A methionine on one of the target's strands lay at the heart of the binding site, surrounded by leucine, valine and a second methionine, with more polar loops to either side. The target was an aminomethyltransferase C-terminal domain-containing protein from Pseudomonadota, and the binder a helical miniprotein of 63 residues. All structures and effects on binding described here were computed rather than measured, and may be mistaken.

Target sequence: MGINRYLVMLTAKDSEAHAHGGEPIWLNDKLAGHTTSGTFGHSVGCTVMMGYINCLDTKLEKTLSNGNFEVEIACRRFPAQASLEAPYDPKGVVLEK

Starting binder: SHFERSEEARRLLDFFRRVLEELREEGASERHFERLYKFFLKFFPDESDRKALKRIYDEFLAQ

A model of the two together, with the target as the first chain:
Amino acid sequence: MGINRYLVMLTAKDSEAHAHGGEPIWLNDKLAGHTTSGTFGHSVGCTVMMGYINCLDTKLEKTLSNGNFEVEIACRRFPAQASLEAPYDPKGVVLEK
Amino acid sequence: SHFERSEEARRLLDFFRRVLEELREEGASERHFERLYKFFLKFFPDESDRKALKRIYDEFLAQ
Repeated sequence: MGINRYLVMLTAKDSEAHAHGGEPIWLNDKLAGHTTSGTFGHSVGCTVMMGYINCLDTKLEKTLSNGNFEVEIACRRFPAQASLEAPYDPKGVVLEK
Repeated sequence: SHFERSEEARRLLDFFRRVLEELREEGASERHFERLYKFFLKFFPDESDRKALKRIYDEFLAQ
């Protein structure tokens, strides 16, 4: 048990929250990770992003549900929601068998 | 605005393809791919776009 890195999907309602990758992801005002890619859709009503976050492995679901996420793009912070539907733990994957 | 919606849908479909490839490179399983597919369905209320999403997903799994 410890701090682990998770690949998560994030959404932001602000269409100006256009992530290209490498943007800081803030969790409860602390740096938690960075985006890897993103795109936005005016008709969808949100920006969709992918990124890595660090959190305690025993608290992932609670963190994703209750955490105050923001993505910092061009020196502006945009509220974001982290998705519980597709979190992935690359460190937890065993290549044996 | 038809062009703008079509371009938006294409960008989201291209993004879906990129995320799938990144998950594969990170060693994700078919279960994770299916979860991602279901997540992306929420962004496509139009049936033709949903069919395009399904085609991308099926092609990805076949590779």

In the starting model, binder Phe15, Val19, Leu36, Phe39 and Phe40 gathered around that methionine, target Met9. At one edge, binder Glu8 hydrogen-bonded to the target loop from His42 to Val44; at the other, the turn between the first two helices met target Tyr88. Each trial made substitutions in the template, meaning the best binder so far.

## Trial 1: positions 12, 22, 23 and 32

Changing leucine 12 to alanine, glutamate 22 to glutamine, leucine 23 to methionine and histidine 32 to arginine decreased predicted affinity. In the template, Leu12 rested on target Thr39, Glu22 on target Met50, and both Leu23 and His32 on target Tyr88. The variant could not be placed reliably, so its contacts were unknown, although alanine would probably cover the threonine less well.

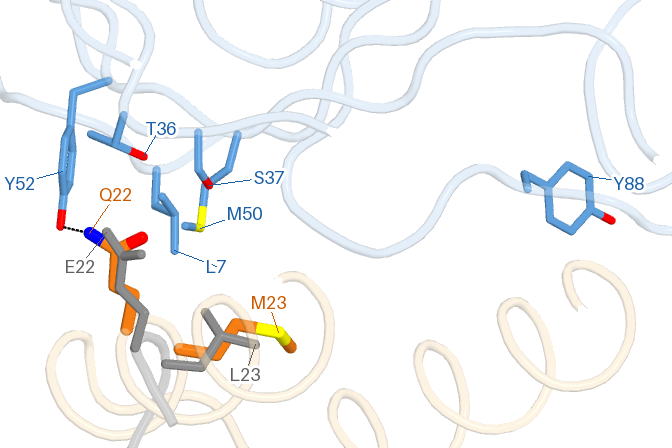
Glutamate 22 to glutamine and leucine 23 to methionine, with old side chains gray, new ones orange, and target residues including Leu7, Met50 and Tyr88 blue. Each close-up shows one of several predicted models, with close polar atoms joined by dashes; some don't hold up in repeat predictions, and the text doesn't count them.

## Trial 2: positions 15, 22, 32 and 43

A variant combining phenylalanine 15 to tyrosine, glutamate 22 to serine, histidine 32 to leucine and phenylalanine 43 to leucine scored below the template. Binder Phe15 had lain across target Met9, Gly38 and Val48, where an added hydroxyl might be buried without a partner. No dependable pose emerged to test that idea.

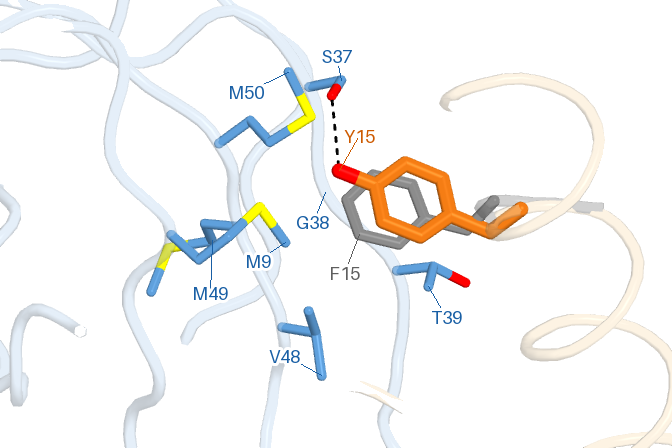
Phenylalanine 15 to tyrosine, beside target Met9, Gly38 and Val48.

## Trial 3: positions 27, 28, 36 and 40

With glycine 27 to serine, alanine 28 to valine, leucine 36 to arginine and phenylalanine 40 to leucine, predicted affinity decreased sharply. The backbone of binder Gly27 and Ala28 had hydrogen-bonded to target Tyr88, while Leu36 and Phe40 covered target Met9. The new arrangement was uncertain, but burying a charged arginine against methionine would probably be costly.

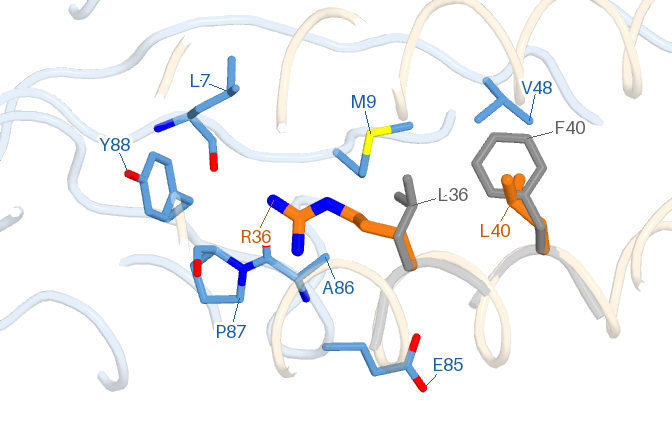
Leucine 36 to arginine and phenylalanine 40 to leucine, overlaid on the template pose near target Met9.

## Trial 4: positions 15, 22 and 42

Phenylalanine 15 to arginine, glutamate 22 to leucine and lysine 42 to histidine together scored far below the template. The first put a charge in place of a ring seated on the target's strands, and the last removed the lysine that formed a salt bridge with target Glu85. Either could have mattered; the variant's position was unresolved.

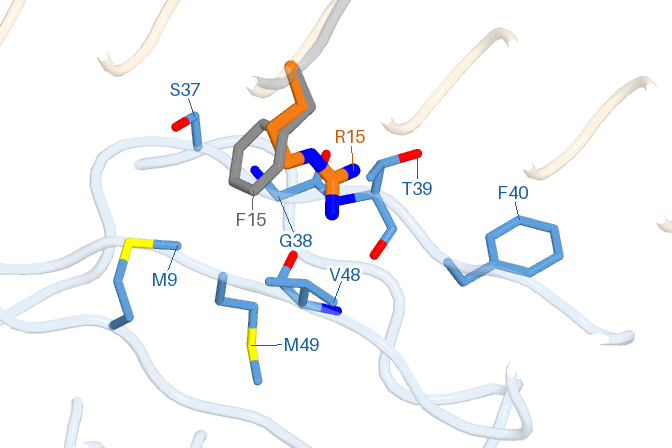
Phenylalanine 15 to arginine, overlaid on the template pose near target Met9, Thr39 and Val48.

## Trial 5: positions 5, 28, 42 and 43

Predicted affinity decreased after changing arginine 5 to serine, alanine 28 to glutamine, lysine 42 to glutamine and phenylalanine 43 to methionine. No trustworthy complex was obtained. Neutral glutamine cannot keep the salt bridge to target Glu85, and flexible methionine may have been a poorer match than the ring for target Thr11, Val44, Cys46 and Val48.

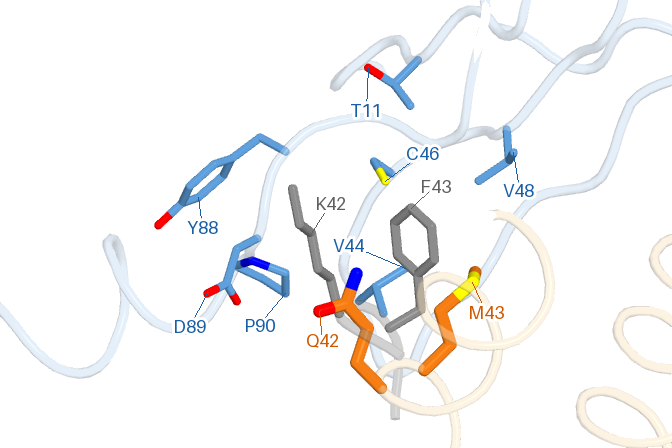
Phenylalanine 43 to methionine and lysine 42 to glutamine, with target Thr11, Val44, Cys46 and Val48.

## Trial 6: positions 8, 15, 27 and 35

The combination of glutamate 8 to leucine, phenylalanine 15 to valine, glycine 27 to asparagine and arginine 35 to tyrosine scored far below the template. Binder Glu8 had hydrogen-bonded to the backbone of target His42, Ser43 and Val44, which a leucine side chain cannot do. Valine would also span less of the strands than phenylalanine, though the model was too uncertain to show this.

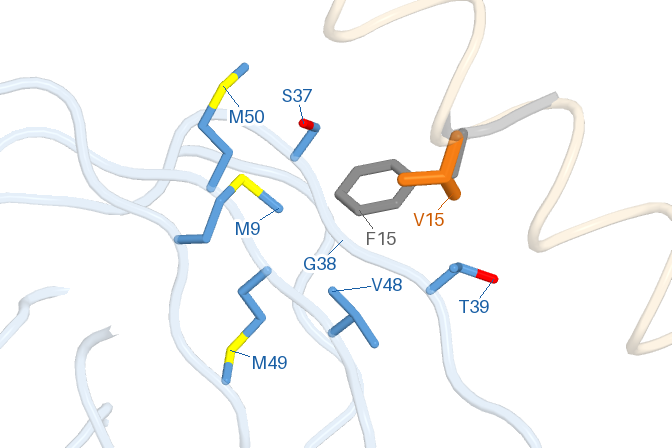
Phenylalanine 15 to valine, overlaid on the template pose near target Met9, Gly38 and Val48.

## Trial 7: positions 11, 22 and 43

Changing arginine 11 to histidine, glutamate 22 to valine and phenylalanine 43 to methionine gave a design that scored below the template. Binder Arg11 had donated a hydrogen bond to the backbone of target Phe40. The shorter histidine may not have reached it, but without a reliable pose this remained conjecture.

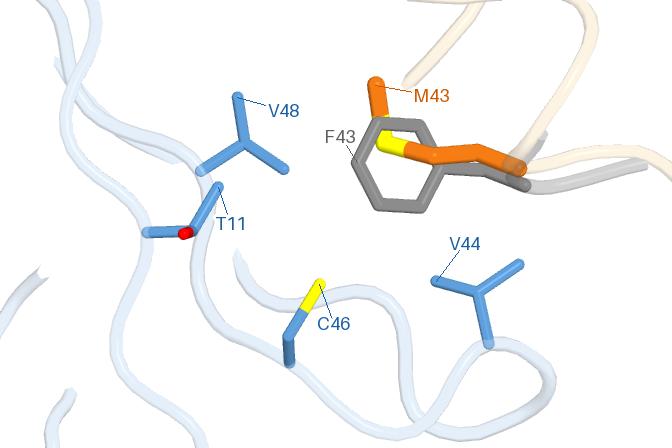
Phenylalanine 43 to methionine, beside target Thr11, Val44, Cys46 and Val48.

## Trial 8: positions 15, 18, 23 and 26

With phenylalanine 15 to leucine, arginine 18 to glutamate, leucine 23 to phenylalanine and glutamate 26 to alanine, predicted affinity increased sharply. This variant became the template.

Binder Leu15 kept contact with target Ser37, Thr39 and Val48 but no longer reached Met9. Binder Phe23 now touched that methionine, along with target Leu7, Met50 and Ala86, where leucine had met Leu7 and Tyr88. Whereas binder Arg18 had only grazed target Gly38, its replacement hydrogen-bonded to target Ser37 and lay against Met50. Binder Ala26 lost the glutamate's hydrogen bonds to target Tyr52 and Tyr88, but stayed against Tyr88 and bonded backbone to backbone with target Asp89.

The binder also shifted: its Arg11 gained a hydrogen bond to target Thr39, while its Gly27 and Ala28 released target Tyr88. Moving the aromatic bulk along the helix plausibly filled the hydrophobic patch better, although no single substitution could be credited.

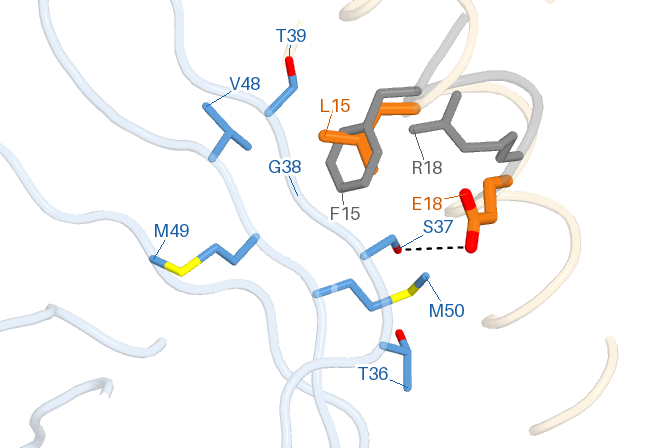
Phenylalanine 15 to leucine and arginine 18 to glutamate, beside target Ser37, Thr39, Val48 and Met50.

## Trial 9: positions 11, 25, 27 and 43

Arginine 11 to tyrosine, glutamate 25 to tyrosine, glycine 27 to leucine and phenylalanine 43 to tyrosine together scored far below the new template. The variant had no well-defined placement. Likely costs included losing the arginine's hydrogen bonds to target Thr39 and Phe40, and bringing a hydroxyl up to target Val44, Cys46 and Val48.

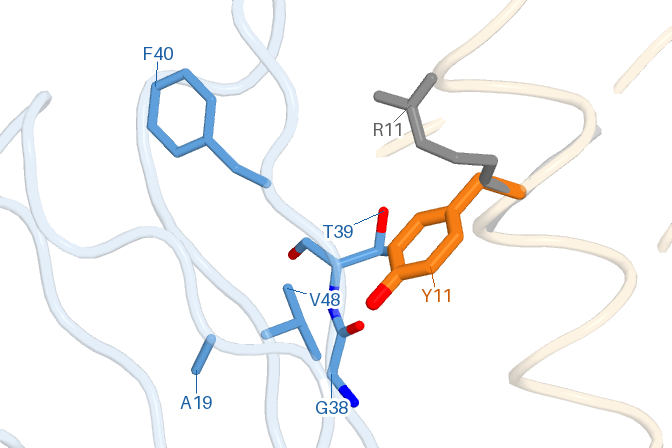
Arginine 11 to tyrosine, overlaid on the template pose near target Thr39 and Phe40.

## Trial 10: positions 12, 19, 22 and 39

Changing leucine 12 to valine, valine 19 to serine, glutamate 22 to glycine and phenylalanine 39 to leucine greatly decreased predicted affinity. Every new side chain was smaller, and each lost contacts. Binder Val12 kept target Thr39 but lost Val48; binder Ser19 kept target Met9 but lost Met50. Binder Gly22 gave up target Met50 and a hydrogen bond to Tyr52, and binder Leu39 retained target Met9 without reaching Thr11, Val48 or Leu84. Thinner packing across the strands was the likely explanation.

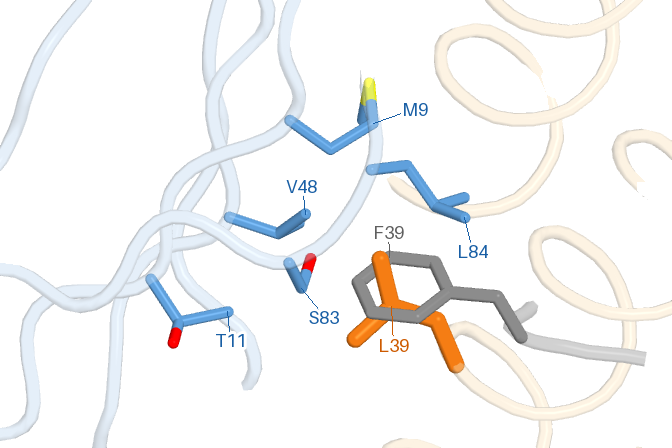
Phenylalanine 39 to leucine, beside target Met9, Thr11, Val48 and Leu84.

## Trial 11: positions 11, 23, 26 and 35

A design with arginine 11 to isoleucine, phenylalanine 23 to tyrosine, alanine 26 to isoleucine and arginine 35 to isoleucine scored far below the template. Its contacts could not be established. Binder Ile11 had no side-chain donor for target Thr39, the hydroxyl of binder Tyr23 may have suited the nonpolar patch poorly, and binder Ile26 may have crowded target Tyr88.

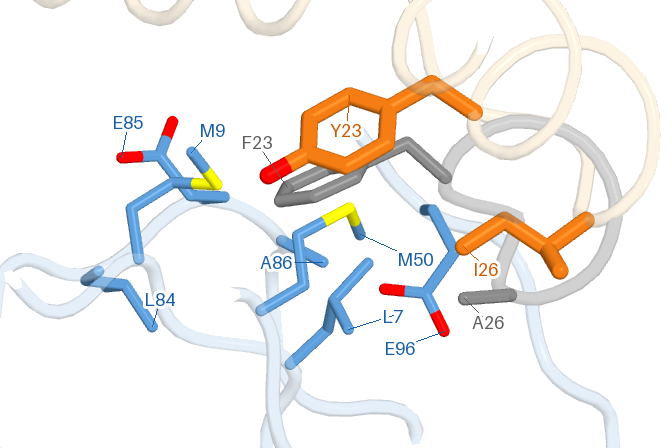
Phenylalanine 23 to tyrosine and alanine 26 to isoleucine, with target Leu7, Met9, Met50 and Ala86.

## Trial 12: positions 13, 33 and 34

Leucine 13 to phenylalanine, phenylalanine 33 to leucine and glutamate 34 to arginine together scored above the template and were carried forward. None of these positions touched the target consistently, before or after. Elsewhere, binder Phe23 gained target Val8, and binder His32 moved its hydrogen bond from the backbone of target Glu85 to that of Leu84. Binder Glu22 lost target Leu7, and binder Phe39 lost target Thr11. These exchanges did not clearly explain the gain, which may have come from repacking within the binder.

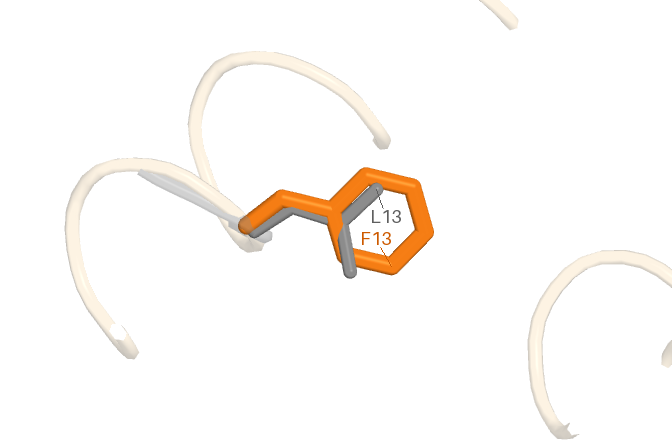
Leucine 13 to phenylalanine, with no target residue near enough to appear.

## Trial 13: positions 26, 40 and 43

After changing alanine 26 to glycine, phenylalanine 40 to asparagine and phenylalanine 43 to isoleucine, predicted affinity decreased steeply. The two rings had covered target Met9, Val44 and Val48. Although the complex was poorly defined, polar asparagine seemed an unlikely partner for methionine, and glycine could have loosened the end of the first helix.

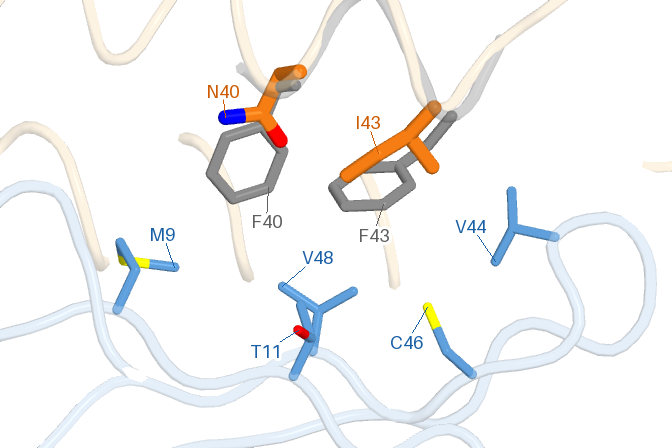
Phenylalanine 43 to isoleucine and phenylalanine 40 to asparagine, overlaid on the template pose near target Met9, Val44 and Val48.

## Trial 14: positions 8, 12, 15 and 26

The variant carrying glutamate 8 to leucine, leucine 12 to phenylalanine, leucine 15 to phenylalanine and alanine 26 to aspartate scored far below the template. In a shifted pose, binder Phe12 added target Gly41, and binder Phe15 recovered its broad starting footprint. However, binder Leu8 had no lasting hold on the target, binder Arg11 lost its bonds to target Thr39 and Phe40, and binder Asp26 left target Tyr88 and Asp89. More central packing apparently could not make up for lost anchors at both ends of the helix.

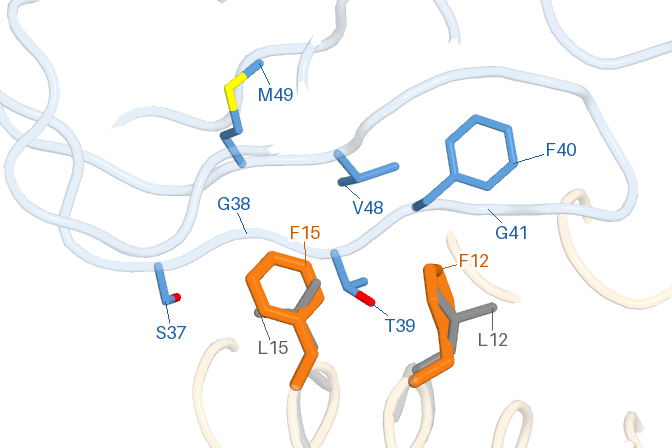
Leucine 15 to phenylalanine and leucine 12 to phenylalanine near target Thr39, Gly41 and Val48, with the old binder overlaid on the new pose.

## Trial 15: positions 18, 22, 23 and 25

Changing glutamate 18 to glutamine, glutamate 22 to arginine, phenylalanine 23 to glutamine and glutamate 25 to tryptophan greatly decreased predicted affinity. Binder Phe23 had nestled among target Leu7, Val8, Met9, Met50 and Ala86, whose side chains offer an amide no hydrogen bonds. That mismatch was a plausible cause, though no credible pose was available to confirm it.

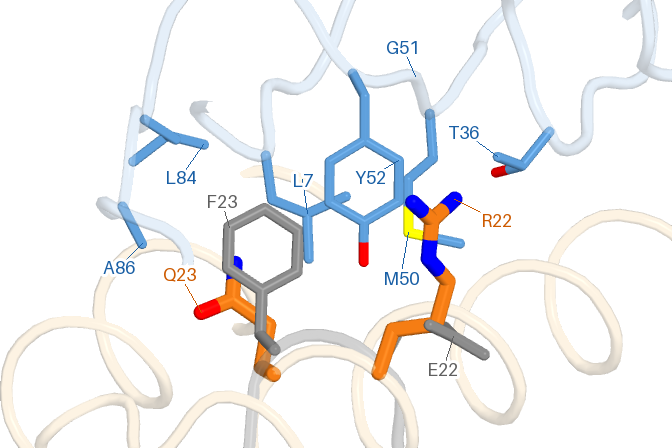
Phenylalanine 23 to glutamine and glutamate 22 to arginine, overlaid on the template pose near target Leu7, Met50 and Tyr52.

## Trial 16: positions 18, 26, 32 and 36

With glutamate 18 to glutamine, alanine 26 to glutamate, histidine 32 to glutamine and leucine 36 to phenylalanine, the design scored far below the template. Binder Ala26, His32 and Leu36 had all met the target loop running from Leu84 to Pro90. Larger side chains at binder positions 26 and 36 may have disturbed that fit, but the variant's geometry remained in doubt.

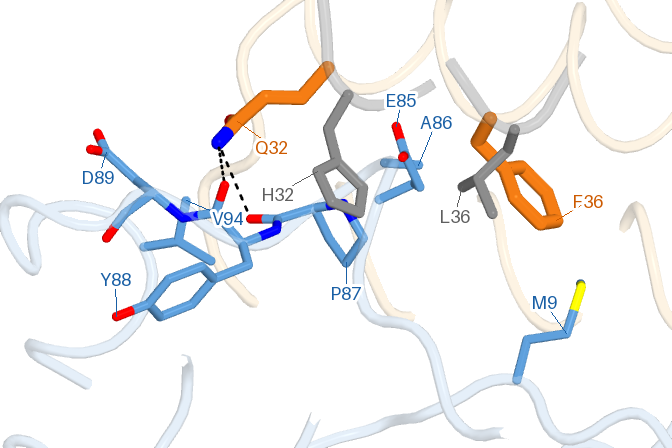
Histidine 32 to glutamine and leucine 36 to phenylalanine, with target Met9, Glu85, Ala86 and Tyr88.

## Trial 17: positions 8, 23 and 26

Glutamate 8 to aspartate, phenylalanine 23 to glutamine and alanine 26 to valine brought a large decrease in predicted affinity. No binding mode could be assigned with confidence. Aspartate kept the charge but may have been too short to reach the backbone of target His42 and Ser43; losing the ring at binder position 23 was an equally possible cause.

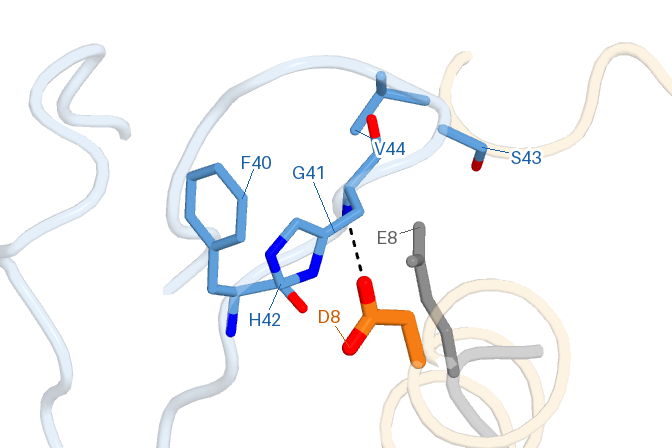
Glutamate 8 to aspartate, beside target Gly41, His42 and Ser43.

## Trial 18: positions 22, 26 and 40

A variant with glutamate 22 to aspartate, alanine 26 to isoleucine and phenylalanine 40 to tyrosine scored far below the template. Its placement was uncertain. Branched isoleucine might have obstructed the close backbone approach to target Asp89, while tyrosine could have brought a hydroxyl into the nonpolar cluster around target Met9.

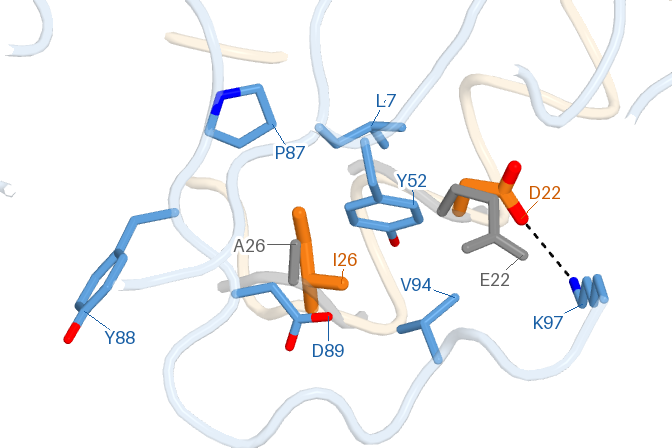
Alanine 26 to isoleucine and glutamate 22 to aspartate, with target Leu7, Tyr52, Tyr88 and Asp89.

## Trial 19: positions 15, 23, 28 and 39

Changing leucine 15 to tryptophan, phenylalanine 23 to glutamate, alanine 28 to valine and phenylalanine 39 to alanine sharply decreased predicted affinity. Both phenylalanines had touched target Met9, and neither a carboxylate nor a methyl group was likely to replace them. Tryptophan may also have been too bulky beside target Ser37 and Val48, although the model gave no firm view of the contacts.

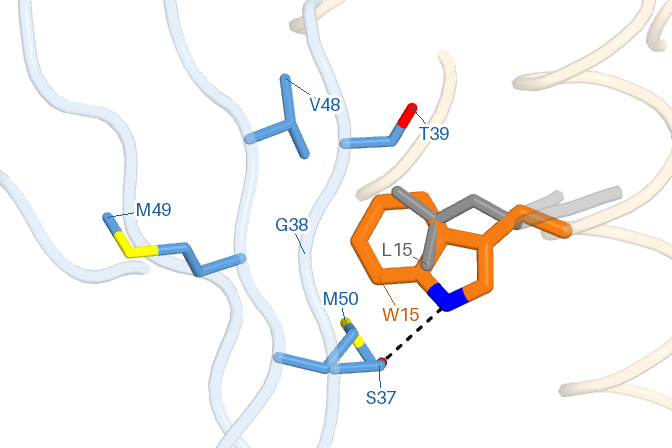
Leucine 15 to tryptophan, beside target Ser37, Gly38, Thr39 and Val48.

## The resulting design

The best design was that of trial 12, which also carried the substitutions of trial 8. It scored far above the starting binder, and its interface was predicted with confidence.

Final binder: SHFERSEEARRLFDLFREVLEEFREAGASERHLRRLYKFFLKFFPDESDRKALKRIYDEFLAQ

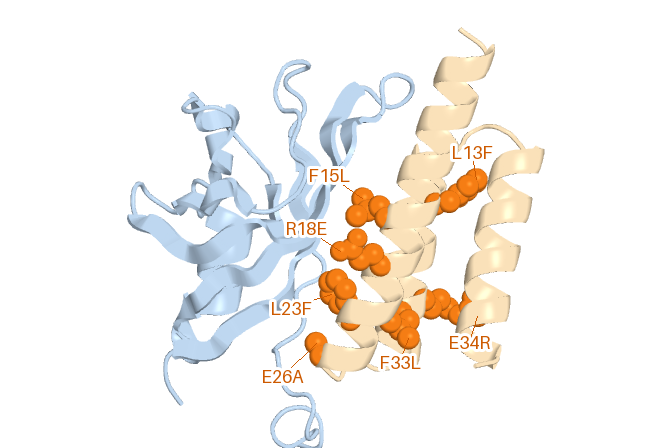
The whole final complex, with the target pale blue, the binder pale orange and side chains that differ from the start shown as orange spheres.

Because substitutions always came in groups, preferences at single positions remained inferences. The predictions favored a hydrophobic enclosure for target Met9, built from binder Val19, Phe23, Leu36, Phe39 and Phe40, with binder Leu12, Leu15 and Phe43 covering target Val48. Around this core they favored polar side chains long enough to reach their partners: binder Glu8 for the backbone of target His42 and Ser43, binder Arg11 for target Thr39 and Phe40, binder Glu18 for target Ser37, and binder His32 for the backbone of target Leu84. A small alanine at binder position 26 suited the backbone approach to target Asp89. The changes to avoid, on these predictions, were placing polar or charged groups in the core, shrinking several packing residues at once, enlarging position 26, and trading the flanking hydrogen bonds for hydrophobic bulk.